The starting design is a 115-residue nanobody that lies across a helix and a short strand of its target, a nuclear receptor domain-containing protein from Vespinae wasps (possibly just one domain of it). All structures and binding verdicts here come from computation, and none has been checked by experiment.

Target: MGTGDRLLDILCGVCGDRSSGKHYGIYSCDGCSGFFKRSIHNHREYTCKAQGALKGRCPIDKTHRNQCRACRLAKCFKVKMNKEEEKVD

Starting nanobody: QVQLQESGGGLVQPGGSLRLSCAASGSIAGINLLGWYRQPPGKQREWVATILRLGPRIYADSVKGRFAISRDNAKNTVYLQMNDLKPEDTAVYYCNAEDLYLNSWGQGTQVTVSS

Predicted structure:
Amino acid sequence: MGTGDRLLDILCGVCGDRSSGKHYGIYSCDGCSGFFKRSIHNHREYTCKAQGALKGRCPIDKTHRNQCRACRLAKCFKVKMNKEEEKVD
Amino acid sequence: QVQLQESGGGLVQPGGSLRLSCAASGSIAGINLLGWYRQPPGKQREWVATILRLGPRIYADSVKGRFAISRDNAKNTVYLQMNDLKPEDTAVYYCNAEDLYLNSWGQGTQVTVSS
């Protein structure tokens, strides 16, 4: 049952969490799809607070995705999330 | 493939301002990530700011409130307005255009902030 869920998992292209389907053109979790939606709808401006070698390169995974919104949003665009592509599944 | 050329660097006193320009050889309207990086003397290149295709802007904390990135798609140009410059902003500044299949860099423009 629980193990079967993991056999069906397609990973979020942004953070590697479980995908809930295609959102904005890529497989993504509800967290990253909602984050993308809010960020582009509200024209949000984010700042990366990391220092040194991590500046602009914060890890974006299930456990760290909320630590840097700037890097999370950049990752959304890098994996080609697209406002014009709604959920198709 | 897009070619990028930076301009607008120079010598400026602390507290001063400069506006950097990055002219592209082709259309920038569809490029997902347009940004500025800098390489301080003796250090590795570090990210400064990015403007995303749909308009959102993101910044390194060290430049928040002092630097503003913008783009003019009609002129195929990206800008970095730098205000309240500090000696630690001294670096070669590079323009970057990045997408799934694109990672283009300019040759850089020197910014020196010194008394």
């Amino acid at each position: 049952m629980g193990t079967g869920d993991r056999l069906l998992d397609i990973l979020c292209g942004v953070c590697g969490d479980r995908s809930s389907g295609k959102h904005y053109g890529i497989y993504s979790c509800d967290g990253c799809s909602g984050f993308f939606k809010r960020s582009i709808h509200n024209h949000r401006e984010y700042t990366c607070k990391a220092q040194g070698a991590l500046k602009g390169r914060c890890p974006i995974d299930k456990t760290h995705r909320n630590q840097c919104r700037a890097c999370r949003l950049a990752k959304c665009f890098k994996v080609k999330m697209n406002k014009e592509e709604e959920k198709v599944d | 493939q897009v070619q990028l050329q930076e301009s607008g660097g120079g010598l400026v006193q602390p507290g001063g301002s400069l506006r950097l320009s990055c002219a592209a050889s082709g259309s920038i309207a569809g490029i997902n990530l347009l940004g500025w990086y800098r390489q301080p003397p003796g250090k590795q290149r570090e990210w400064v700011a990015t403007i995303l295709r749909l308009g959102p802007r993101i910044y390194a904390d060290s430049v928040k409130g002092r630097f503003a990135i913008s783009r003019d798609n009609a002129k195929n140009t990206v800008y970095l307005q730098m205000n309240d410059l500090k000696p630690e902003d001294t670096a070669v500044y590079y323009c970057n255009a990045e997408d799934l299949y694109l990672n283009s860099w300019g040759q850089g423009t020197q910014v020196t902030v010194s008394s």

Numbering runs sequentially along each chain, with no antibody scheme. The nanobody's CDR2 loop pairs backbone to backbone with the target's Tyr46 and Cys48 through Arg57 and Tyr59. Its Leu33, Leu52 and Ile58 cover the target helix running from Ala70 to Lys78, while Glu98 and Asp99 in CDR3 form salt bridges with the target's Lys78 and Lys80.

Each candidate edits the parent sequence, the best nanobody so far. Its edits are dropped unless it becomes the new parent.

What happens with Asn32→Phe in CDR1 and Arg57→Val in CDR2?

Prediction: The candidate is expected to be a weaker binder. Asn32 only grazes the target's Phe77 and Lys80, while Arg57 lies along its Glu45. Valine gives up that long, positive side chain, but the variant cannot be placed reliably, so the cause is uncertain.

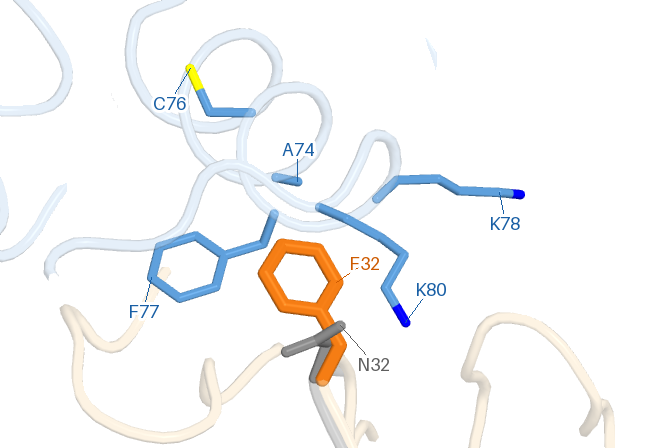
Asn32→Phe overlaid on the parent's pose near target Phe77 and Lys80, with the old side chain gray, the new one orange and target residues blue. Throughout, dashed lines are the polar contacts of just the one model drawn; the text goes by what most predictions agree on, which may be fewer bonds.

How do Leu54→Asp and Gly55→Ser in CDR2 fare?

Prediction: The modelled interaction gets much stronger, and this becomes the parent sequence. Asp54 gives up leucine's contact with the target's Ile40 but still touches its Phe77 and Lys83, and an acid plausibly suits that lysine. Ser55 finds no consistent partner, while neighbouring Pro56 gains contact with Phe77. Either edit could be responsible.

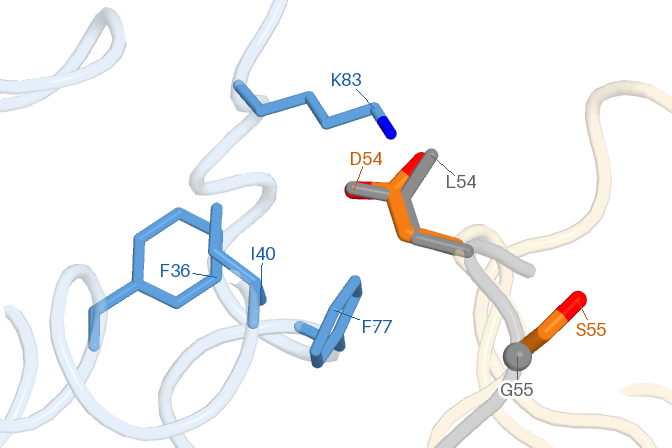
Leu54→Asp and Gly55→Ser with target Ile40, Phe77 and Lys83.

What about Arg53→Gly, Pro56→Ala and Tyr59→Phe, all in CDR2?

Prediction: Together they are predicted to be beneficial, and all three carry forward. Gly53 mostly lets go of the target's Phe77, Ala56 keeps Phe77 but loses Leu73, and Phe59 preserves the backbone pairing. Small contacts shift elsewhere without explaining the gain.

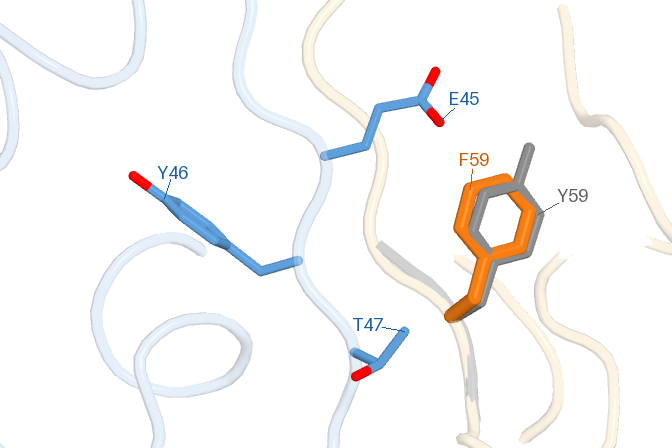
Tyr59→Phe beside target Glu45, Tyr46 and Thr47.

What follows from Ser55→Gly, Phe59→Tyr and Asp99→Glu?

Prediction: Predicted affinity decreases sharply. Two edits restore starting residues, and the third lengthens the acid that pairs with the target's Lys80. The chemistry looks mild, yet no trustworthy complex emerges to explain the drop.

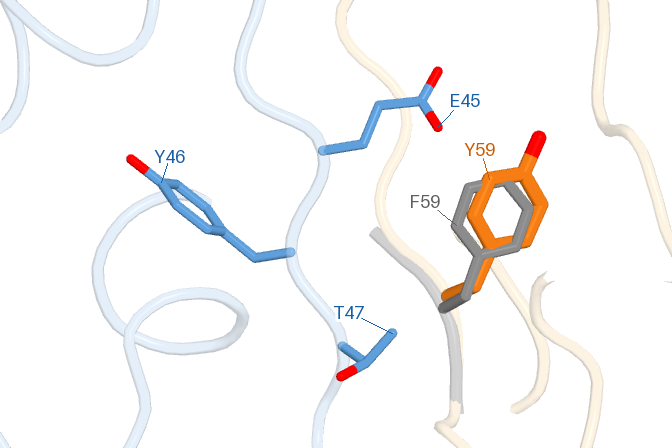
Phe59→Tyr beside target Glu45, Tyr46 and Thr47.

How does CDR2 respond to Leu52→Ile and Arg57→Trp?

Prediction: The pair is predicted to impair binding severely. In the parent, Leu52 nestles against the target's Leu73, Ala74 and Phe77, and Arg57 now forms a salt bridge with its Glu45. Isoleucine branches closer to the backbone and tryptophan has no charge, so both sites may suffer, though the new arrangement is unresolved.

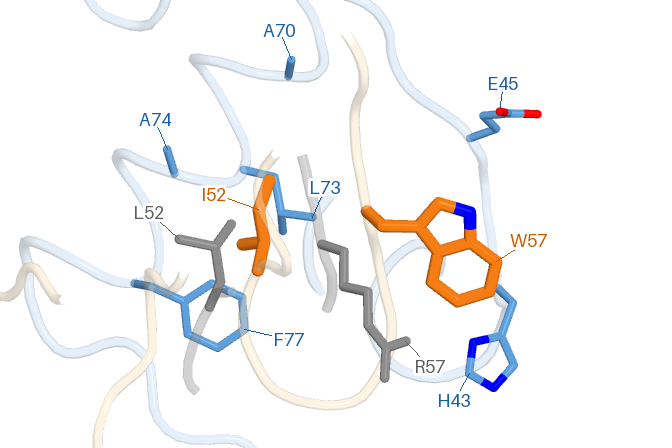
Leu52→Ile and Arg57→Trp with target Glu45, Leu73, Ala74 and Phe77.

And Asn32→Met with Leu33→Glu in CDR1?

Prediction: A far weaker binder is expected, with no dependable binding geometry. Methionine lacks the amide that lets Asn32 hydrogen-bond to the backbone of the target's Phe77 in the parent. Glutamate puts a charge where Leu33 covers Phe77 and Lys78, which may be costly despite the nearby lysine.

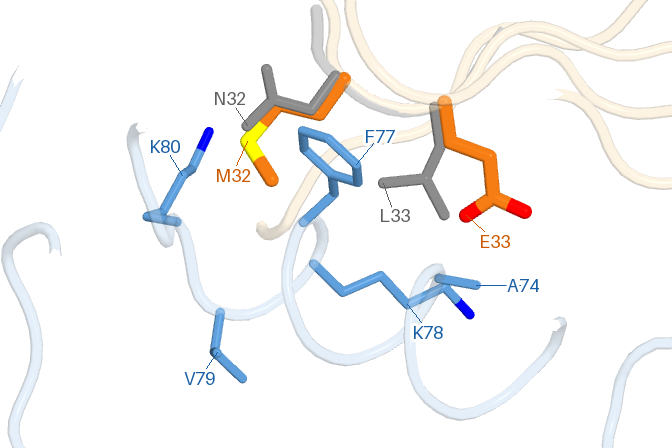
Asn32→Met and Leu33→Glu near target Phe77 and Lys78.

What do Leu33→Tyr, Ser55→Gly and Phe59→Tyr do together?

Prediction: They are predicted to be strongly deleterious. Tyrosine may be too bulky for leucine's place against the target helix. The binding mode is uncertain, however, and the two CDR2 reversions could also account for the loss.

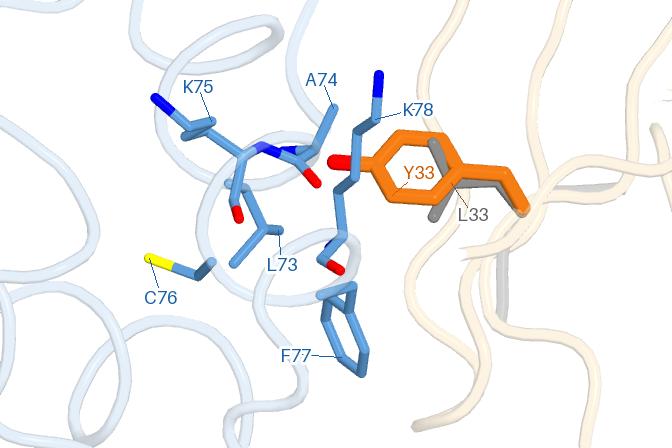
Leu33→Tyr overlaid on the parent's pose near target Ala74, Phe77 and Lys78.

Where do Gly53→Ser and Phe59→Tyr lead?

Prediction: The modelled interaction gets much weaker. Ser53 makes fuller contact with the target's Phe77, and Tyr59 keeps the backbone pairing, but the nanobody's Arg57 loses its salt bridge and packing with the target's Glu45. That lost link may outweigh the added contact.

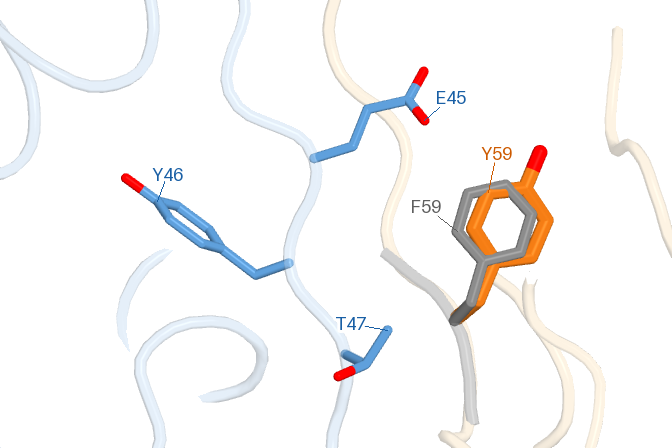
Phe59→Tyr with target Glu45, Tyr46 and Thr47.

What is the effect of Asn32→Arg, Phe59→Ala and Asp99→Pro?

Prediction: Predicted affinity falls steeply. Arginine brings positive charge toward a lysine-rich part of the target, alanine removes the ring beside its strand, and proline cannot form the salt bridge with its Lys80. Without a credible modelled complex, each remains only a suspect.

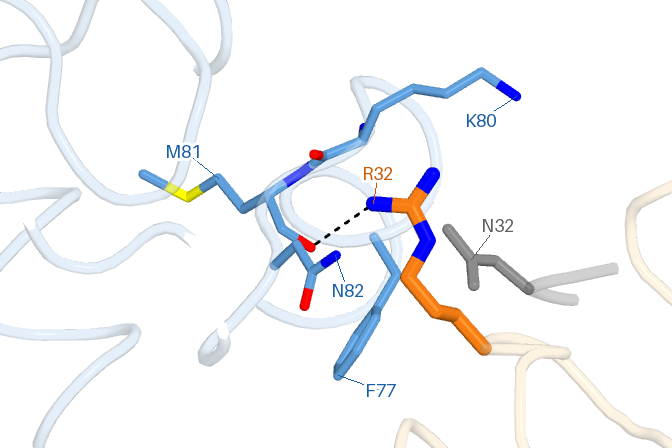
Asn32→Arg near target Phe77, Lys80 and Met81.

How about Ser55→Gly with Glu98→Gln?

Prediction: This candidate is expected to be a much weaker binder, and its position on the target is unclear. Glutamine keeps the size of Glu98 but lacks the charge for its salt bridge with the target's Lys78. Ser55 has no regular partner, though glycine could loosen the loop.

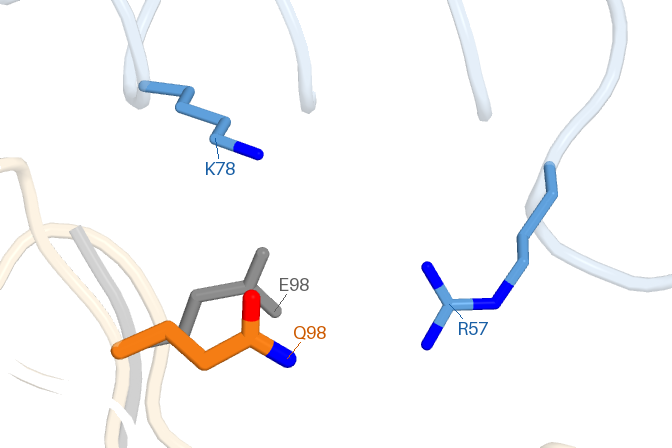
Glu98→Gln overlaid on the parent's pose near the target's Arg57 and Lys78.

What comes of Leu33→Asn and Phe59→Tyr?

Prediction: The edits are predicted to impair binding greatly. Asn33 hydrogen-bonds to the backbone of the target's Ala74 and still touches Phe77, but loses Lys78. A polar bond may be poor compensation for leucine's hydrophobic cover. Tyr59 keeps its backbone bonds, although every candidate restoring it has scored badly, always alongside other edits.

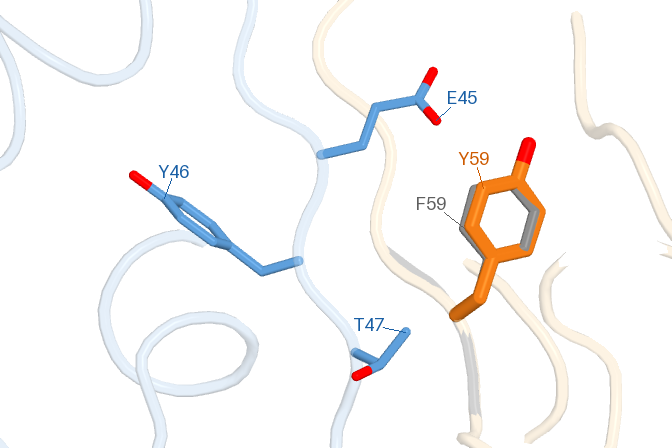
Phe59→Tyr next to target Glu45, Tyr46 and Thr47.

How do Phe59→Arg, Glu98→Tyr and Leu100→Glu compare with the parent?

Prediction: Predicted affinity decreases. Arg59 adds a salt bridge to the target's Glu45 and a hydrogen bond to its Thr47. Meanwhile Tyr98 forfeits the Lys78 salt bridge, Glu100 only brushes Lys80, and the nanobody's Asn32 and Ala56 lose interactions with Phe77. Losses along the helix may outweigh gains at the strand.

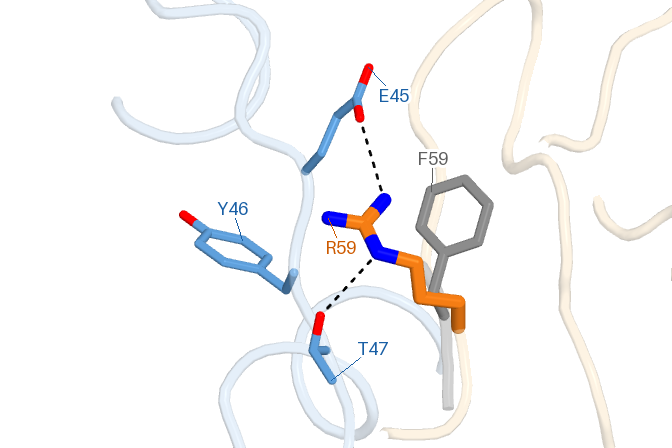
Phe59→Arg beside target Glu45, Tyr46 and Thr47.

What about Arg57→Thr and Leu100→Ile?

Prediction: The combination is predicted to be highly deleterious. Thr57 loses both the salt bridge to the target's Glu45 and the backbone bond to its Tyr46. Ile100 sits more firmly against the target's Lys78, apparently too little to make up for loosening the strand.

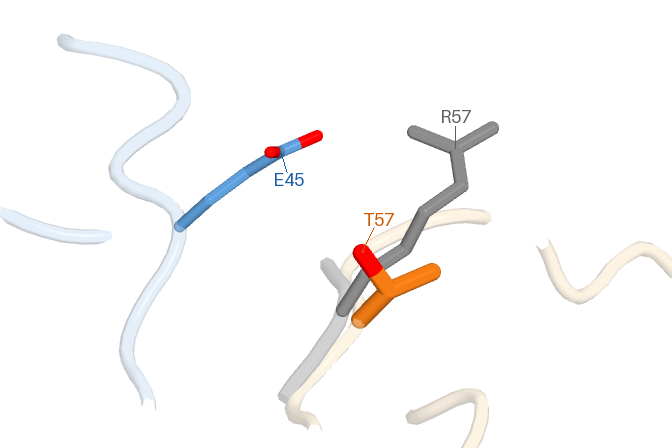
Arg57→Thr near target Glu45.

What happens when CDR3 takes Asp99→Phe and Leu100→Glu?

Prediction: The pair is predicted to improve binding, and the candidate becomes the parent sequence. Phe99 abandons the salt bridge to the target's Lys80, which Glu100 only skims, and Asn32 and Ala56 lose interactions with its Phe77.

The gains appear in CDR2. Asp54 forms a salt bridge with the target's Lys83, Ser55 hydrogen-bonds to its His43, and Arg57 extends the backbone pairing to its Arg44. Releasing Lys80 may let the nanobody settle differently, though neither edit is tested alone.

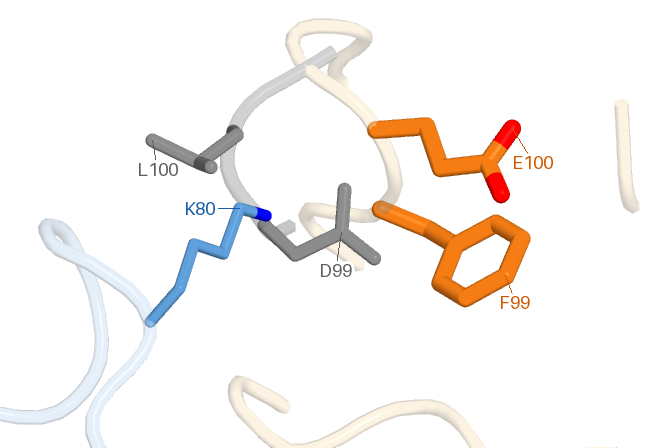
Asp99→Phe and Leu100→Glu near target Lys80, with the old nanobody overlaid on the new pose.

How do Leu52→Ile and Phe59→His fare?

Prediction: The modelled interaction gets far weaker, and no convincing placement is found. Isoleucine reshapes the side chain facing the target's Leu73, Ala74 and Phe77. Histidine puts a smaller, polar ring where Phe59 now rests on the target's Glu45. Either might spoil the fit.

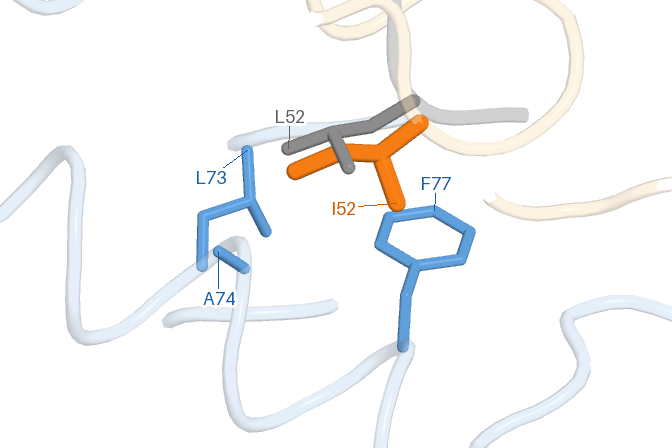
Leu52→Ile overlaid on the parent's pose against target Leu73, Ala74 and Phe77.

And Leu52→Ile combined with Ile58→Val and Glu98→Ala?

Prediction: A much weaker binder is expected. Valine shortens the side chain touching the target's Tyr46 and Ala70, and alanine removes the acid facing its Lys78. As with each earlier Ile52 candidate, the complex is poorly defined, which casts suspicion on that edit without isolating it.

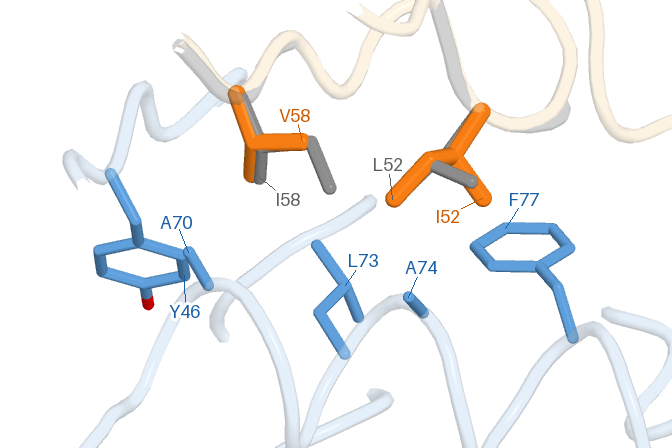
Leu52→Ile and Ile58→Val overlaid on the parent's pose near target Tyr46, Ala70 and Phe77.

What do Phe59→Asn and Glu100→Tyr bring?

Prediction: They are predicted to impair binding. Asn59 keeps the backbone pairing and hydrogen-bonds to the target's Glu45 and Thr47, while Tyr100 stays at the fringe of its Lys80. The nanobody's Lys64 ends up close to the target's Lys49, and that repulsion, or the missing ring at 59, may offset the new bonds.

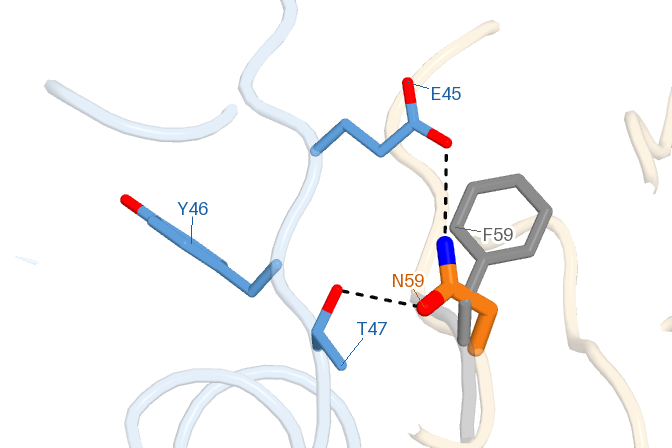
Phe59→Asn beside target Glu45, Tyr46 and Thr47.

Where do Leu52→Trp and Glu98→Gln leave the design?

Prediction: Predicted affinity drops heavily. Tryptophan may crowd the target helix, and glutamine again removes the charge facing its Lys78. The model is too uncertain to separate the two.

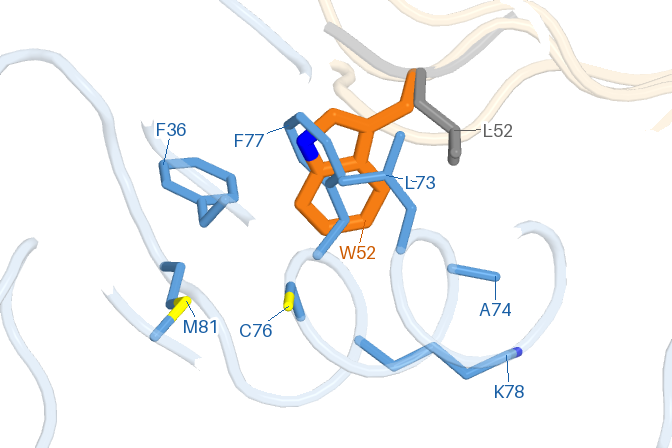
Leu52→Trp overlaid on the parent's pose near target Leu73, Ala74 and Phe77.

What is the result of Asn32→Thr and Ser55→Asn?

Prediction: The edits are predicted to be strongly deleterious. Thr32 still touches the target's Phe77, but Asn55 loses the hydrogen bond to its His43. The nanobody's Arg57 also loses its backbone bond to Arg44, and Phe59 leaves Glu45, suggesting that serine helps seat this stretch of CDR2.

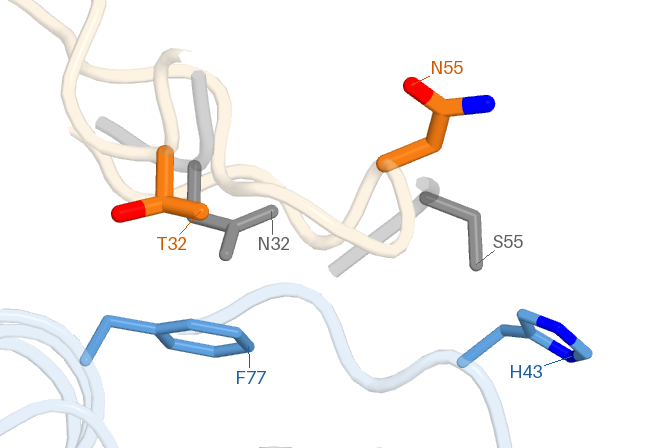
Asn32→Thr and Ser55→Asn with target His43 and Phe77.

The best design overall carries Arg53→Gly, Leu54→Asp, Gly55→Ser, Pro56→Ala, Tyr59→Phe, Asp99→Phe and Leu100→Glu. Its interface is confidently modelled, and it is expected to be a far stronger binder than the start.

Final nanobody: QVQLQESGGGLVQPGGSLRLSCAASGSIAGINLLGWYRQPPGKQREWVATILGDSARIFADSVKGRFAISRDNAKNTVYLQMNDLKPEDTAVYYCNAEFEYLNSWGQGTQVTVSS

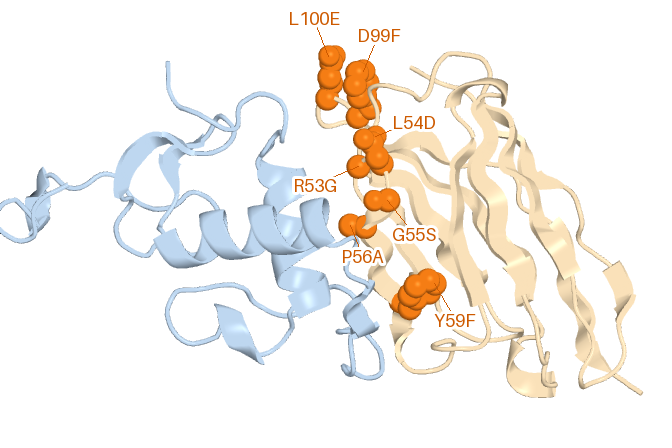
The final complex, with the target pale blue, the nanobody pale orange and side chains that differ from the start as orange spheres.

Since edits always came in groups, preferences at single positions are inferences. The predictions favor a binder that pairs its backbone with the target from Arg44 to Cys48, using Arg57, Phe59 and Asp61. Arg57 also supplies a positive charge for the target's Glu45, and a small serine at 55 reaches its His43. Against the target helix, especially Phe77, they favor medium-sized hydrophobic side chains: Leu33, Leu52 and Ile58.

Around the edge, the predictions favor acids facing the target's lysines: Asp54 to Lys83, Glu98 to Lys78, and the framework's Glu46 and Asp61 to Lys55 and Lys49. The unedited framework Trp47 adds packing near the target's Cys48, while a salt bridge to Lys80 appears dispensable.

They argue against bulkier, differently branched or polar replacements for the two leucines, against removing the charge at 57 or 98, and against replacing Asn32, Ser55 or Phe59. Extra polar bonds at 33 or 59 do not rescue candidates that give up packing or salt bridges.